The target was a cysteine-rich CPCC domain-containing protein from bacteria, possibly just one domain of it. Its binding site centred on a largely hydrophobic patch of strands, bordered by loops and helices.

Target sequence: MIRRILQWLGIRKEFGWYQPEDPTPREQCPCCDYISLAERNRYLICPICFWEDEGQDLHAPDEYSGPNHMSLREGRENFLAFGACSRDMLEHVLLPEDRGDYRYIKRSLDSQCEDEKNR

Starting minibinder, 89 residues: QPAIVIAADTAEEIKAGLTEALPDTPVSVVEDPYDDPDDPEYKNAKRLKILVRDKKTNLPRMPLIEIIAPDFNSVRRRGGSFLLIPLPQ

At the start, the binder's second and third strands lay over target Ile45, Pro47 and Phe50, with polar contacts to target Glu52, His69 and His92 around them. The loop after the third strand reached toward target Leu94 and Tyr102. Each candidate was made from the best design so far, called the parent. All structures and binding outcomes here were computed predictions, not measurements.

## Candidate 1: R53Q

Binder Arg53, just past the third strand, hydrogen-bonded to the backbone of target Pro47 and His92 and rested against Leu94. With glutamine there, predicted affinity fell sharply. The binder could not be placed reliably, probably because the shorter side chain could not bridge those backbone groups as arginine had.

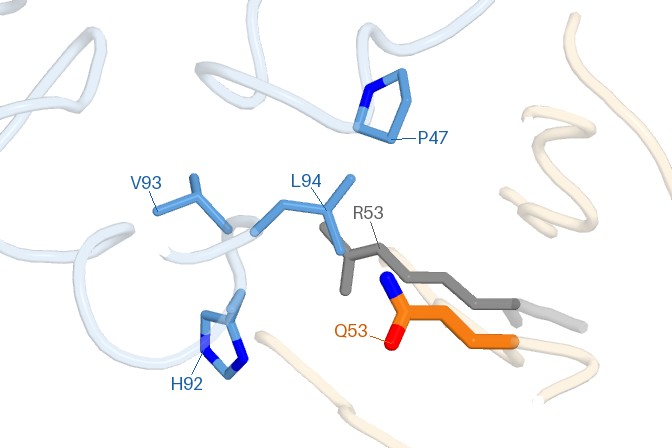
R53Q, with the old side chain in gray, the new one in orange, and target Pro47, His92, Val93 and Leu94 in blue. Each close-up shows one of several predicted models, with close polar atoms joined by dashes; a bond that most other predictions lack is treated as absent in the text.

## Candidate 2: R61V

Arg61, in a binder loop, only grazed target Gln19. Valine was predicted to be neutral. It brushed target Pro23 in a shifted pose, with gains and losses elsewhere, suggesting that the arginine had contributed little.

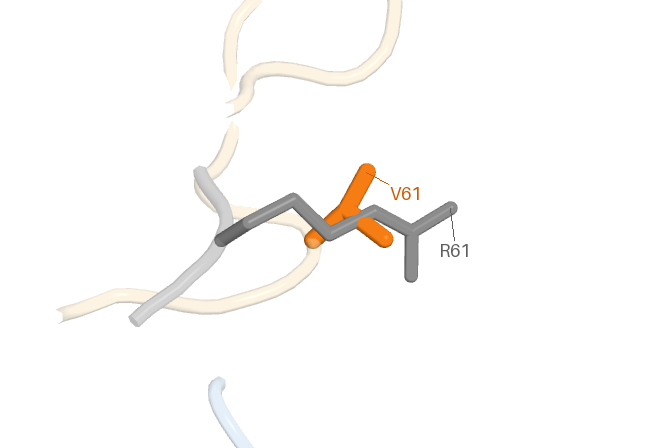
R61V, with the old binder overlaid on the new pose and no target residue near enough to draw.

## Candidate 3: R76T and L84I

Arg76, on the binder's fifth strand, had no stable partner, while Leu84, on the sixth, lightly touched target Phe15. Computed binding stayed about the same. The pose shifted and Ile84 met target Leu6, apparently trading one peripheral contact for another.

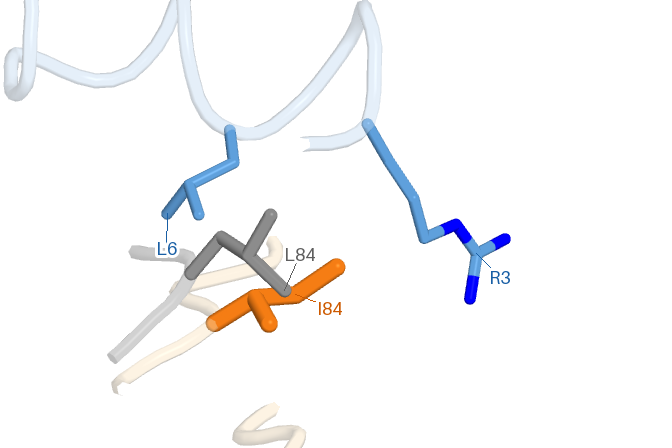
L84I near target Arg3 and Leu6, with the old binder overlaid on the new pose.

## Candidate 4: I50E and L51Y

On the binder's third strand, Ile50 skimmed target Ile45, and Leu51 sat against target Pro47 and Phe50. The pair was predicted to be strongly deleterious, and no dependable pose emerged. A charge in place of isoleucine may have disturbed the strand, or tyrosine may have crowded the patch; the two effects could not be separated.

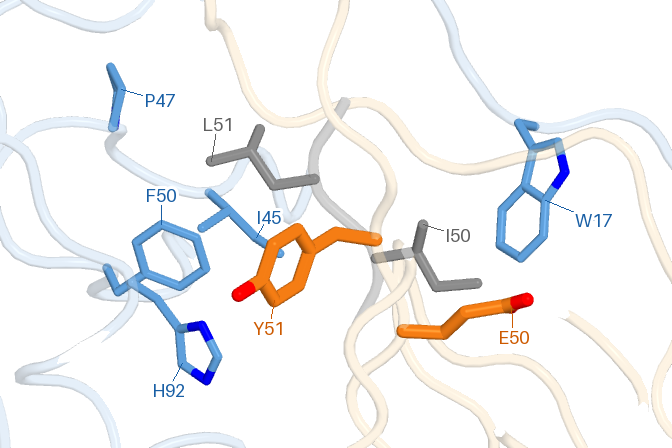
I50E and L51Y with target Trp17, Ile45, Pro47, Phe50 and His92.

## Candidate 5: L84M

Binder Leu84, with its marginal contact to target Phe15, now changed alone. Methionine was predicted to be harmless but brought no gain. It lay against target Ile5, and the position seemed indifferent among the similarly sized hydrophobic residues tried.

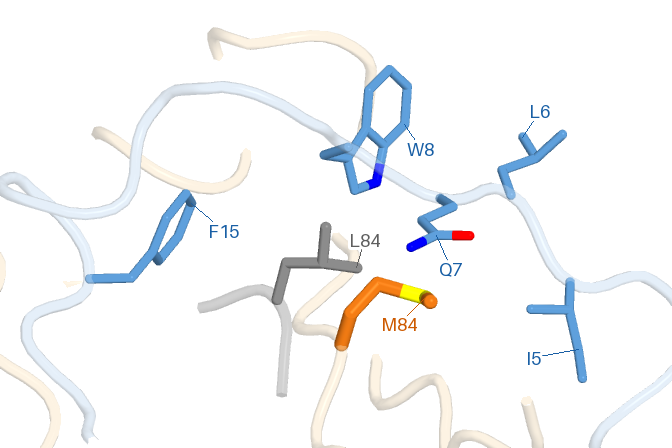
L84M among target Ile5, Leu6, Trp8 and Phe15.

## Candidate 6: P86F

Pro86, in the binder's C-terminal loop, leaned on target Trp17. Predicted affinity rose with phenylalanine, and this candidate became the parent. Phe86 itself found no lasting contact, but the pose shifted, bringing binder Arg53 against target Pro47 and binder Ile85 against target Ile2. The benefit therefore looked indirect, perhaps from releasing proline's constraint on the backbone.

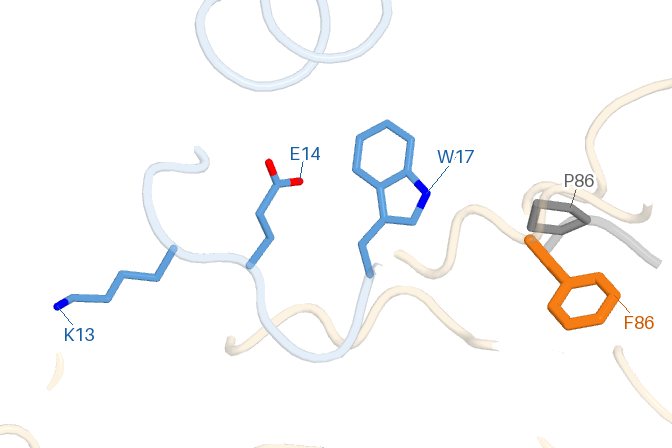
P86F with target Lys13, Glu14 and Trp17.

## Candidate 7: P63E

In the new parent, loop residue Pro63 lay along target Tyr18, Gln19 and Pro20. Glutamate left computed binding essentially unchanged. It just reached target Trp17, while a shift brought binder Ile67 onto target Phe15 and took binder Lys49 off target Phe50. These changes may have cancelled out.

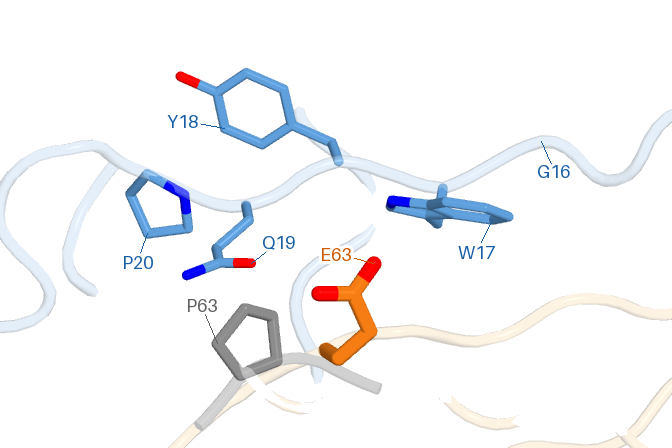
P63E beside the target segment from Gly16 to Pro20.

## Candidate 8: N58I

Binder loop residue Asn58 touched target Leu94 and hydrogen-bonded through its backbone to target Tyr102. The substitution was predicted to be neutral. Ile58 met target Asp101 in a shifted pose, where binder Leu64 gained target Gln19 but contacts with target Lys13 and Pro47 were lost. The loop apparently had a comparable alternative arrangement.

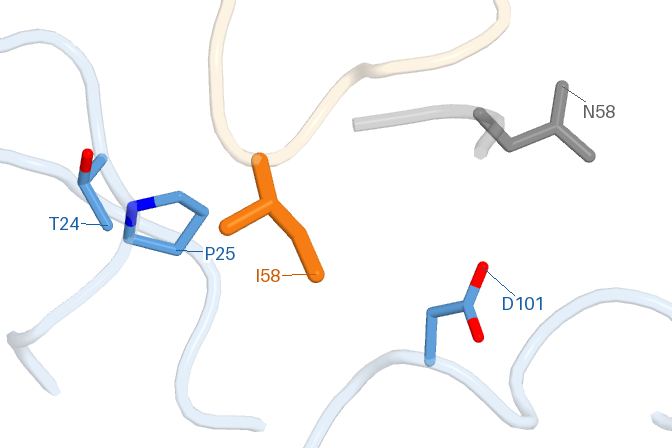
N58I near target Thr24, Pro25 and Asp101, with the old binder overlaid on the new pose.

## Candidate 9: E41K and K49L

Binder Glu41, in a loop, formed a salt bridge with target Arg12. Lys49, on the binder's third strand, stretched across target Ile45 and Phe50 to bond with the Pro67 backbone. Computed binding went down steeply, leaving no reliable pose. Leucine could not supply lysine's hydrogen bond, and Lys41 may have repelled target Arg12, so either substitution could have been responsible.

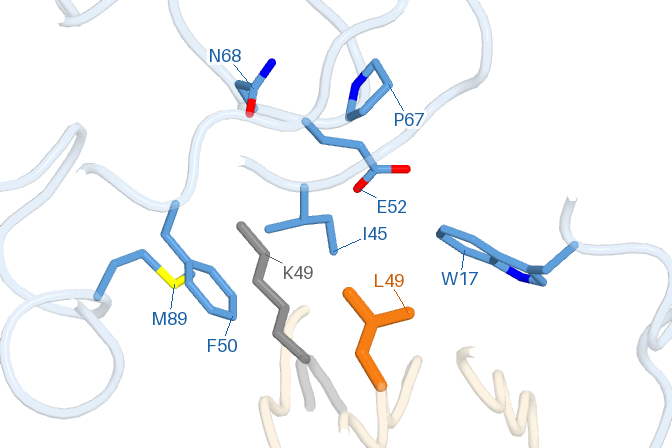
K49L with target Ile45, Phe50, Glu52 and Pro67.

## Candidate 10: S28F and P63A

Ser28, on the binder's second strand, nestled against target Phe50 and His92, hydrogen-bonding to the histidine; binder Pro63 lay along target Tyr18 to Pro20. Together the substitutions were predicted to be harmful. Both new residues made only glancing contacts, and binder Lys49 left target Phe50, although the binder's tail gained hydrogen bonds. Losing the small polar serine was a plausible cause, but it was not tested alone.

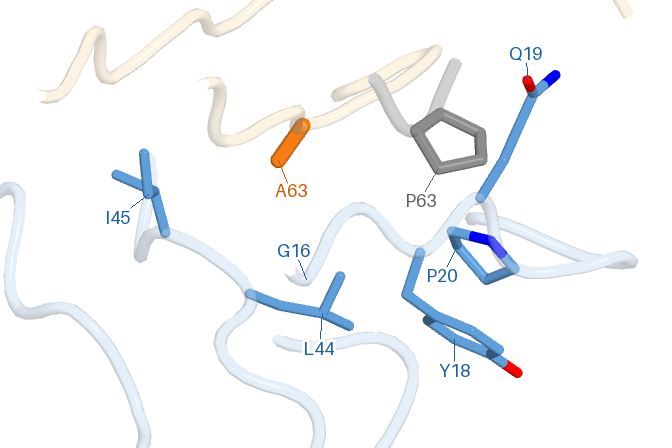
P63A with target Tyr18, Gln19, Pro20, Leu44 and Ile45.

## Candidate 11: Y42V and I85R

Binder Tyr42, in a loop, rested on target Lys13, and Ile85, on the binder's sixth strand, touched target Ile2 and Leu6. Predicted affinity rose greatly, and both substitutions joined P86F in the parent. Neither new side chain held a steady contact. Instead the pose shifted: binder Asp39 lost its salt bridge to target Lys13, binder Asn58 bonded to the target Asp98 backbone, and binder Pro60 settled against target Pro25 and Tyr102. Letting go of the target's N-terminal region may have helped this loop seat, though neither substitution could be credited separately.

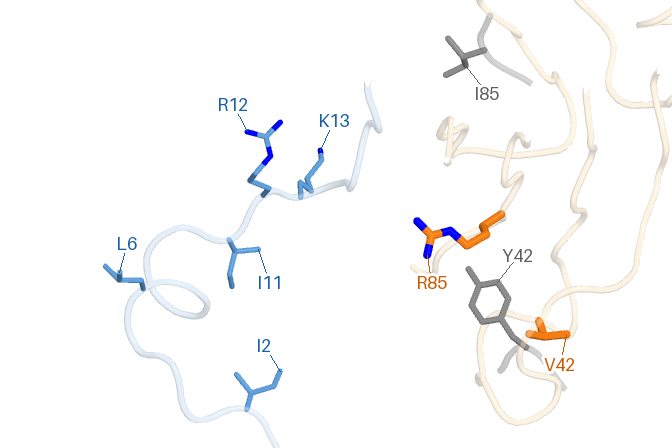
Y42V and I85R with target Ile2, Leu6, Ile11, Arg12 and Lys13.

## Candidate 12: R76V

In this parent, binder Arg76 lay against target Glu14. Valine was predicted to be very harmful. It had no stable partner, and the binder adopted a different pose. A long, positive side chain near that glutamate may now have mattered, which would fit the tolerance of threonine in candidate 3, when the contact was absent.

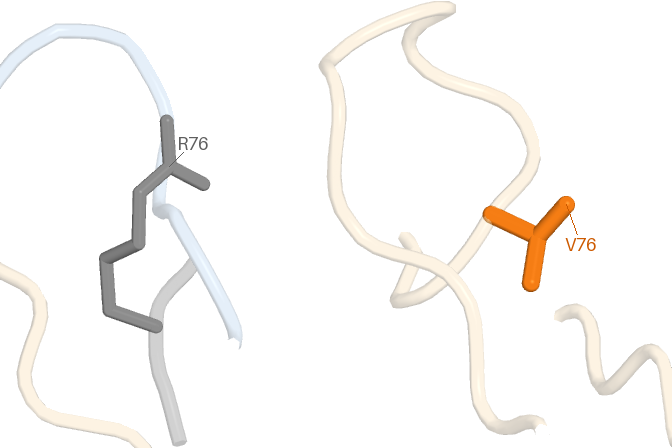
R76V, with the old binder overlaid on the new pose and no target residue within drawing range.

## Candidate 13: L51R

Binder Leu51 still covered target Pro47 and Phe50. Arginine sent computed binding far down, and no convincing complex formed. Burying a charge on this nonpolar patch was probably costly. Along with candidate 4, this suggested a need for a compact hydrophobic side chain.

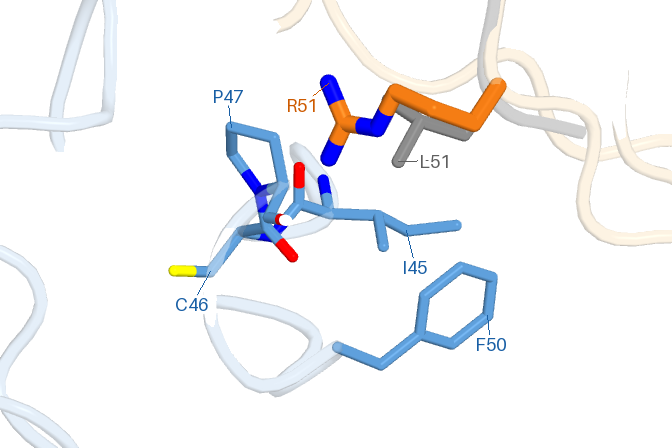
L51R overlaid on the parent's pose, with target Ile45, Cys46, Pro47 and Phe50.

## Candidate 14: V30W

Val30, on the binder's second strand, fitted among target Phe50, Met89 and His92. Predicted affinity fell a long way with tryptophan. In a different pose, the indole touched target Ile45, Phe50 and Met89 but not His92. It was presumably too large for the space valine had filled.

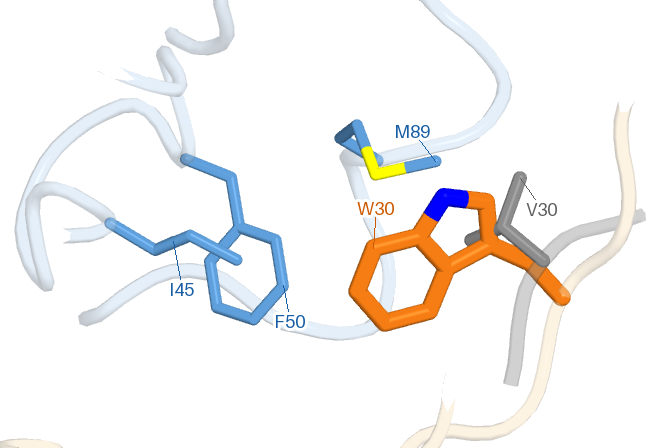
V30W with target Ile45, Phe50 and Met89, the old binder overlaid on the new pose.

## Candidate 15: L59V

Binder loop residue Leu59 contacted target Pro25, Asp101 and Tyr102. The change was predicted to be severely deleterious. Val59 sat against target Leu94 in a different pose. Being shorter and branched nearer the backbone, valine probably could not span leucine's partners.

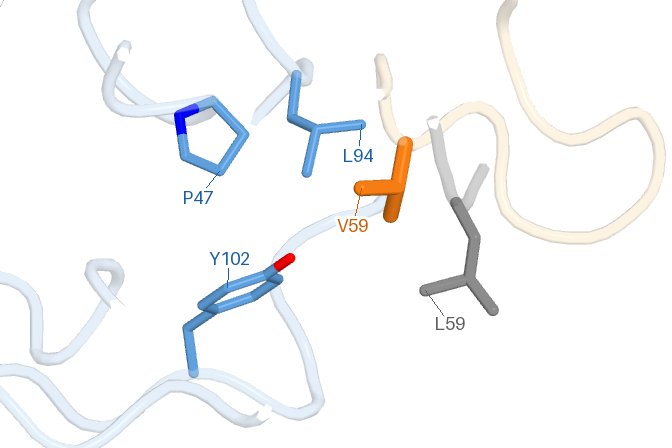
L59V with target Pro47, Leu94 and Tyr102, the old binder overlaid on the new pose.

## Candidate 16: D32E

Asp32, in the loop after the binder's second strand, lay against target His69 and hydrogen-bonded to it. Computed binding went down with glutamate. Both interactions survived, so the contacts did not explain the loss; the longer side chain may have been costlier to hold in place.

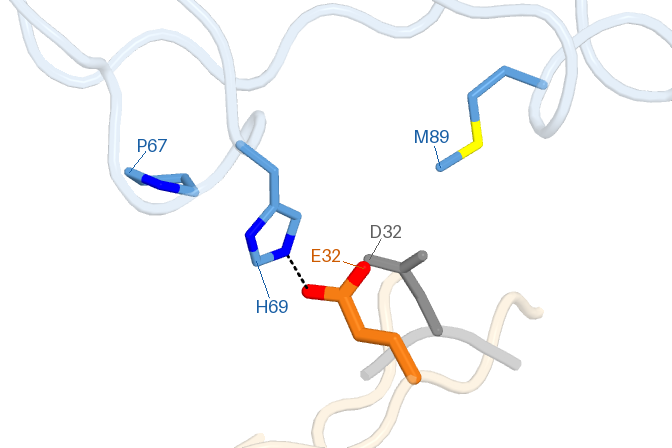
D32E with target Pro67, His69 and Met89.

## Candidate 17: N58K and G79W

Binder Asn58 now bonded to the target Asp98 backbone as well as engaging Leu94 and Tyr102. Gly79, in a binder loop, grazed target Trp17, Arg42 and Tyr43. Predicted affinity fell heavily. In the shifted pose, Lys58 kept the same neighbours but lost the bond to Asp98, and Trp79 had no persistent contact. The missing bond, the loss of glycine's flexibility, or both may have been to blame.

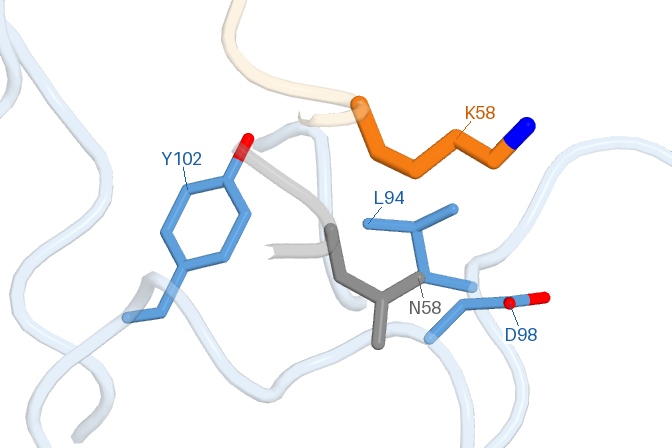
N58K with target Leu94, Asp98 and Tyr102.

## Candidate 18: R76F

Phenylalanine replaced binder Arg76, the neighbour of target Glu14. It was predicted to be highly deleterious. As with valine, the pose changed and the new residue found no regular partner, suggesting that bulk could not stand in for arginine's charge and reach.

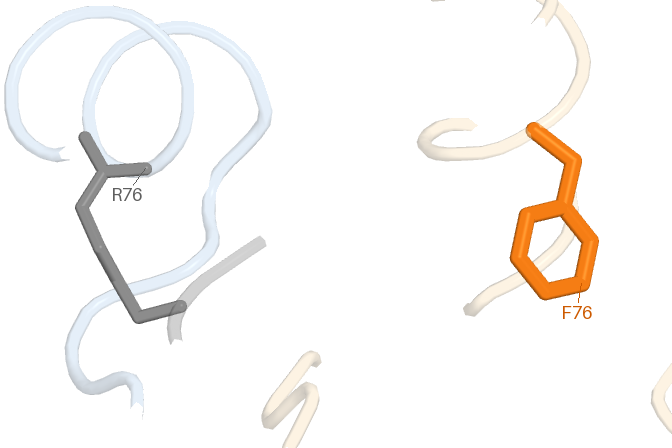
R76F, with the old binder overlaid on the new pose and no target residue close enough to show.

## Candidate 19: P33Y and R53Y

Binder loop residue Pro33 bonded through its backbone to target His69, while binder Arg53 still held the backbone of target Pro47 and His92. Computed binding went down sharply. Tyr33 kept its backbone bond, but Tyr53 only rested against target Pro47 and Leu94. The shifted pose also pulled binder Ser28 from target Phe50 and His92, while binder Thr57 gained target Asp101. Given candidate 1, losing the arginine was the likelier cause, although P33Y could have contributed.

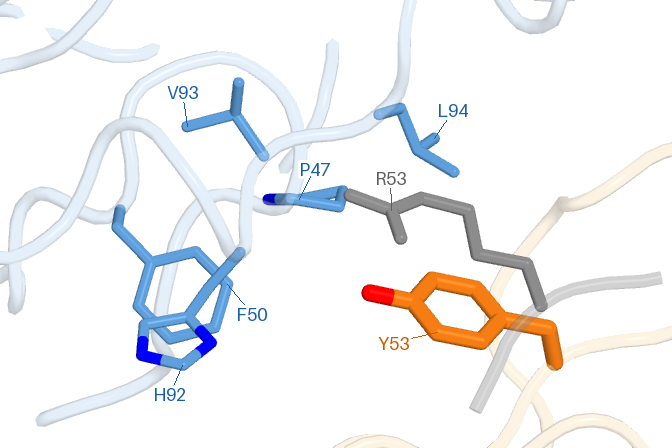
R53Y with target Pro47, Phe50, His92, Val93 and Leu94.

## The best design and what the target favored

Candidate 11 was the best overall. It carried Y42V, I85R and P86F, and its predicted binding was far stronger than that of the start.

Final sequence: QPAIVIAADTAEEIKAGLTEALPDTPVSVVEDPYDDPDDPEVKNAKRLKILVRDKKTNLPRMPLIEIIAPDFNSVRRRGGSFLLRFLPQ

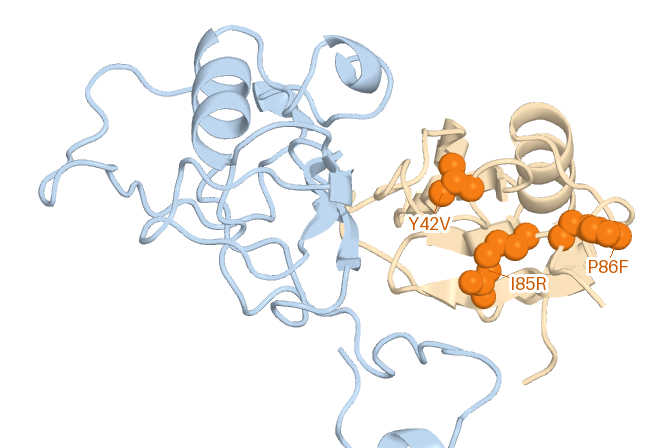
The final complex, with the target in pale blue, the binder in pale orange, and the Y42V, I85R and P86F side chains as orange spheres.

The predictions favored modestly sized hydrophobic residues at binder positions 30 and 51, covering target Phe50 and its neighbours. Around them they favored well-matched polar groups: binder Arg53 for the backbone of target Pro47 and His92, and binder Asp32, rather than glutamate, for target His69. Binder Leu59 was preferred against target Pro25 and Tyr102, as was binder Arg76 once it lay beside target Glu14. Binder Ser28, Lys49 and Asn58 also supplied hydrogen bonds, but the evidence for keeping them came from paired substitutions, and Asn58 was replaceable in an earlier parent.

The predictions disfavored bulk or charge in place of the central hydrophobic residues, a shorter side chain at binder position 59, and the loss of either arginine at 53 or 76 in the final pose. Gains came at the periphery, at binder positions 42, 85 and 86, where the new side chains made no steady contact. Holding the target's N-terminal region through those positions appeared to matter less than seating the binder's strands and adjoining loop closely on the central site.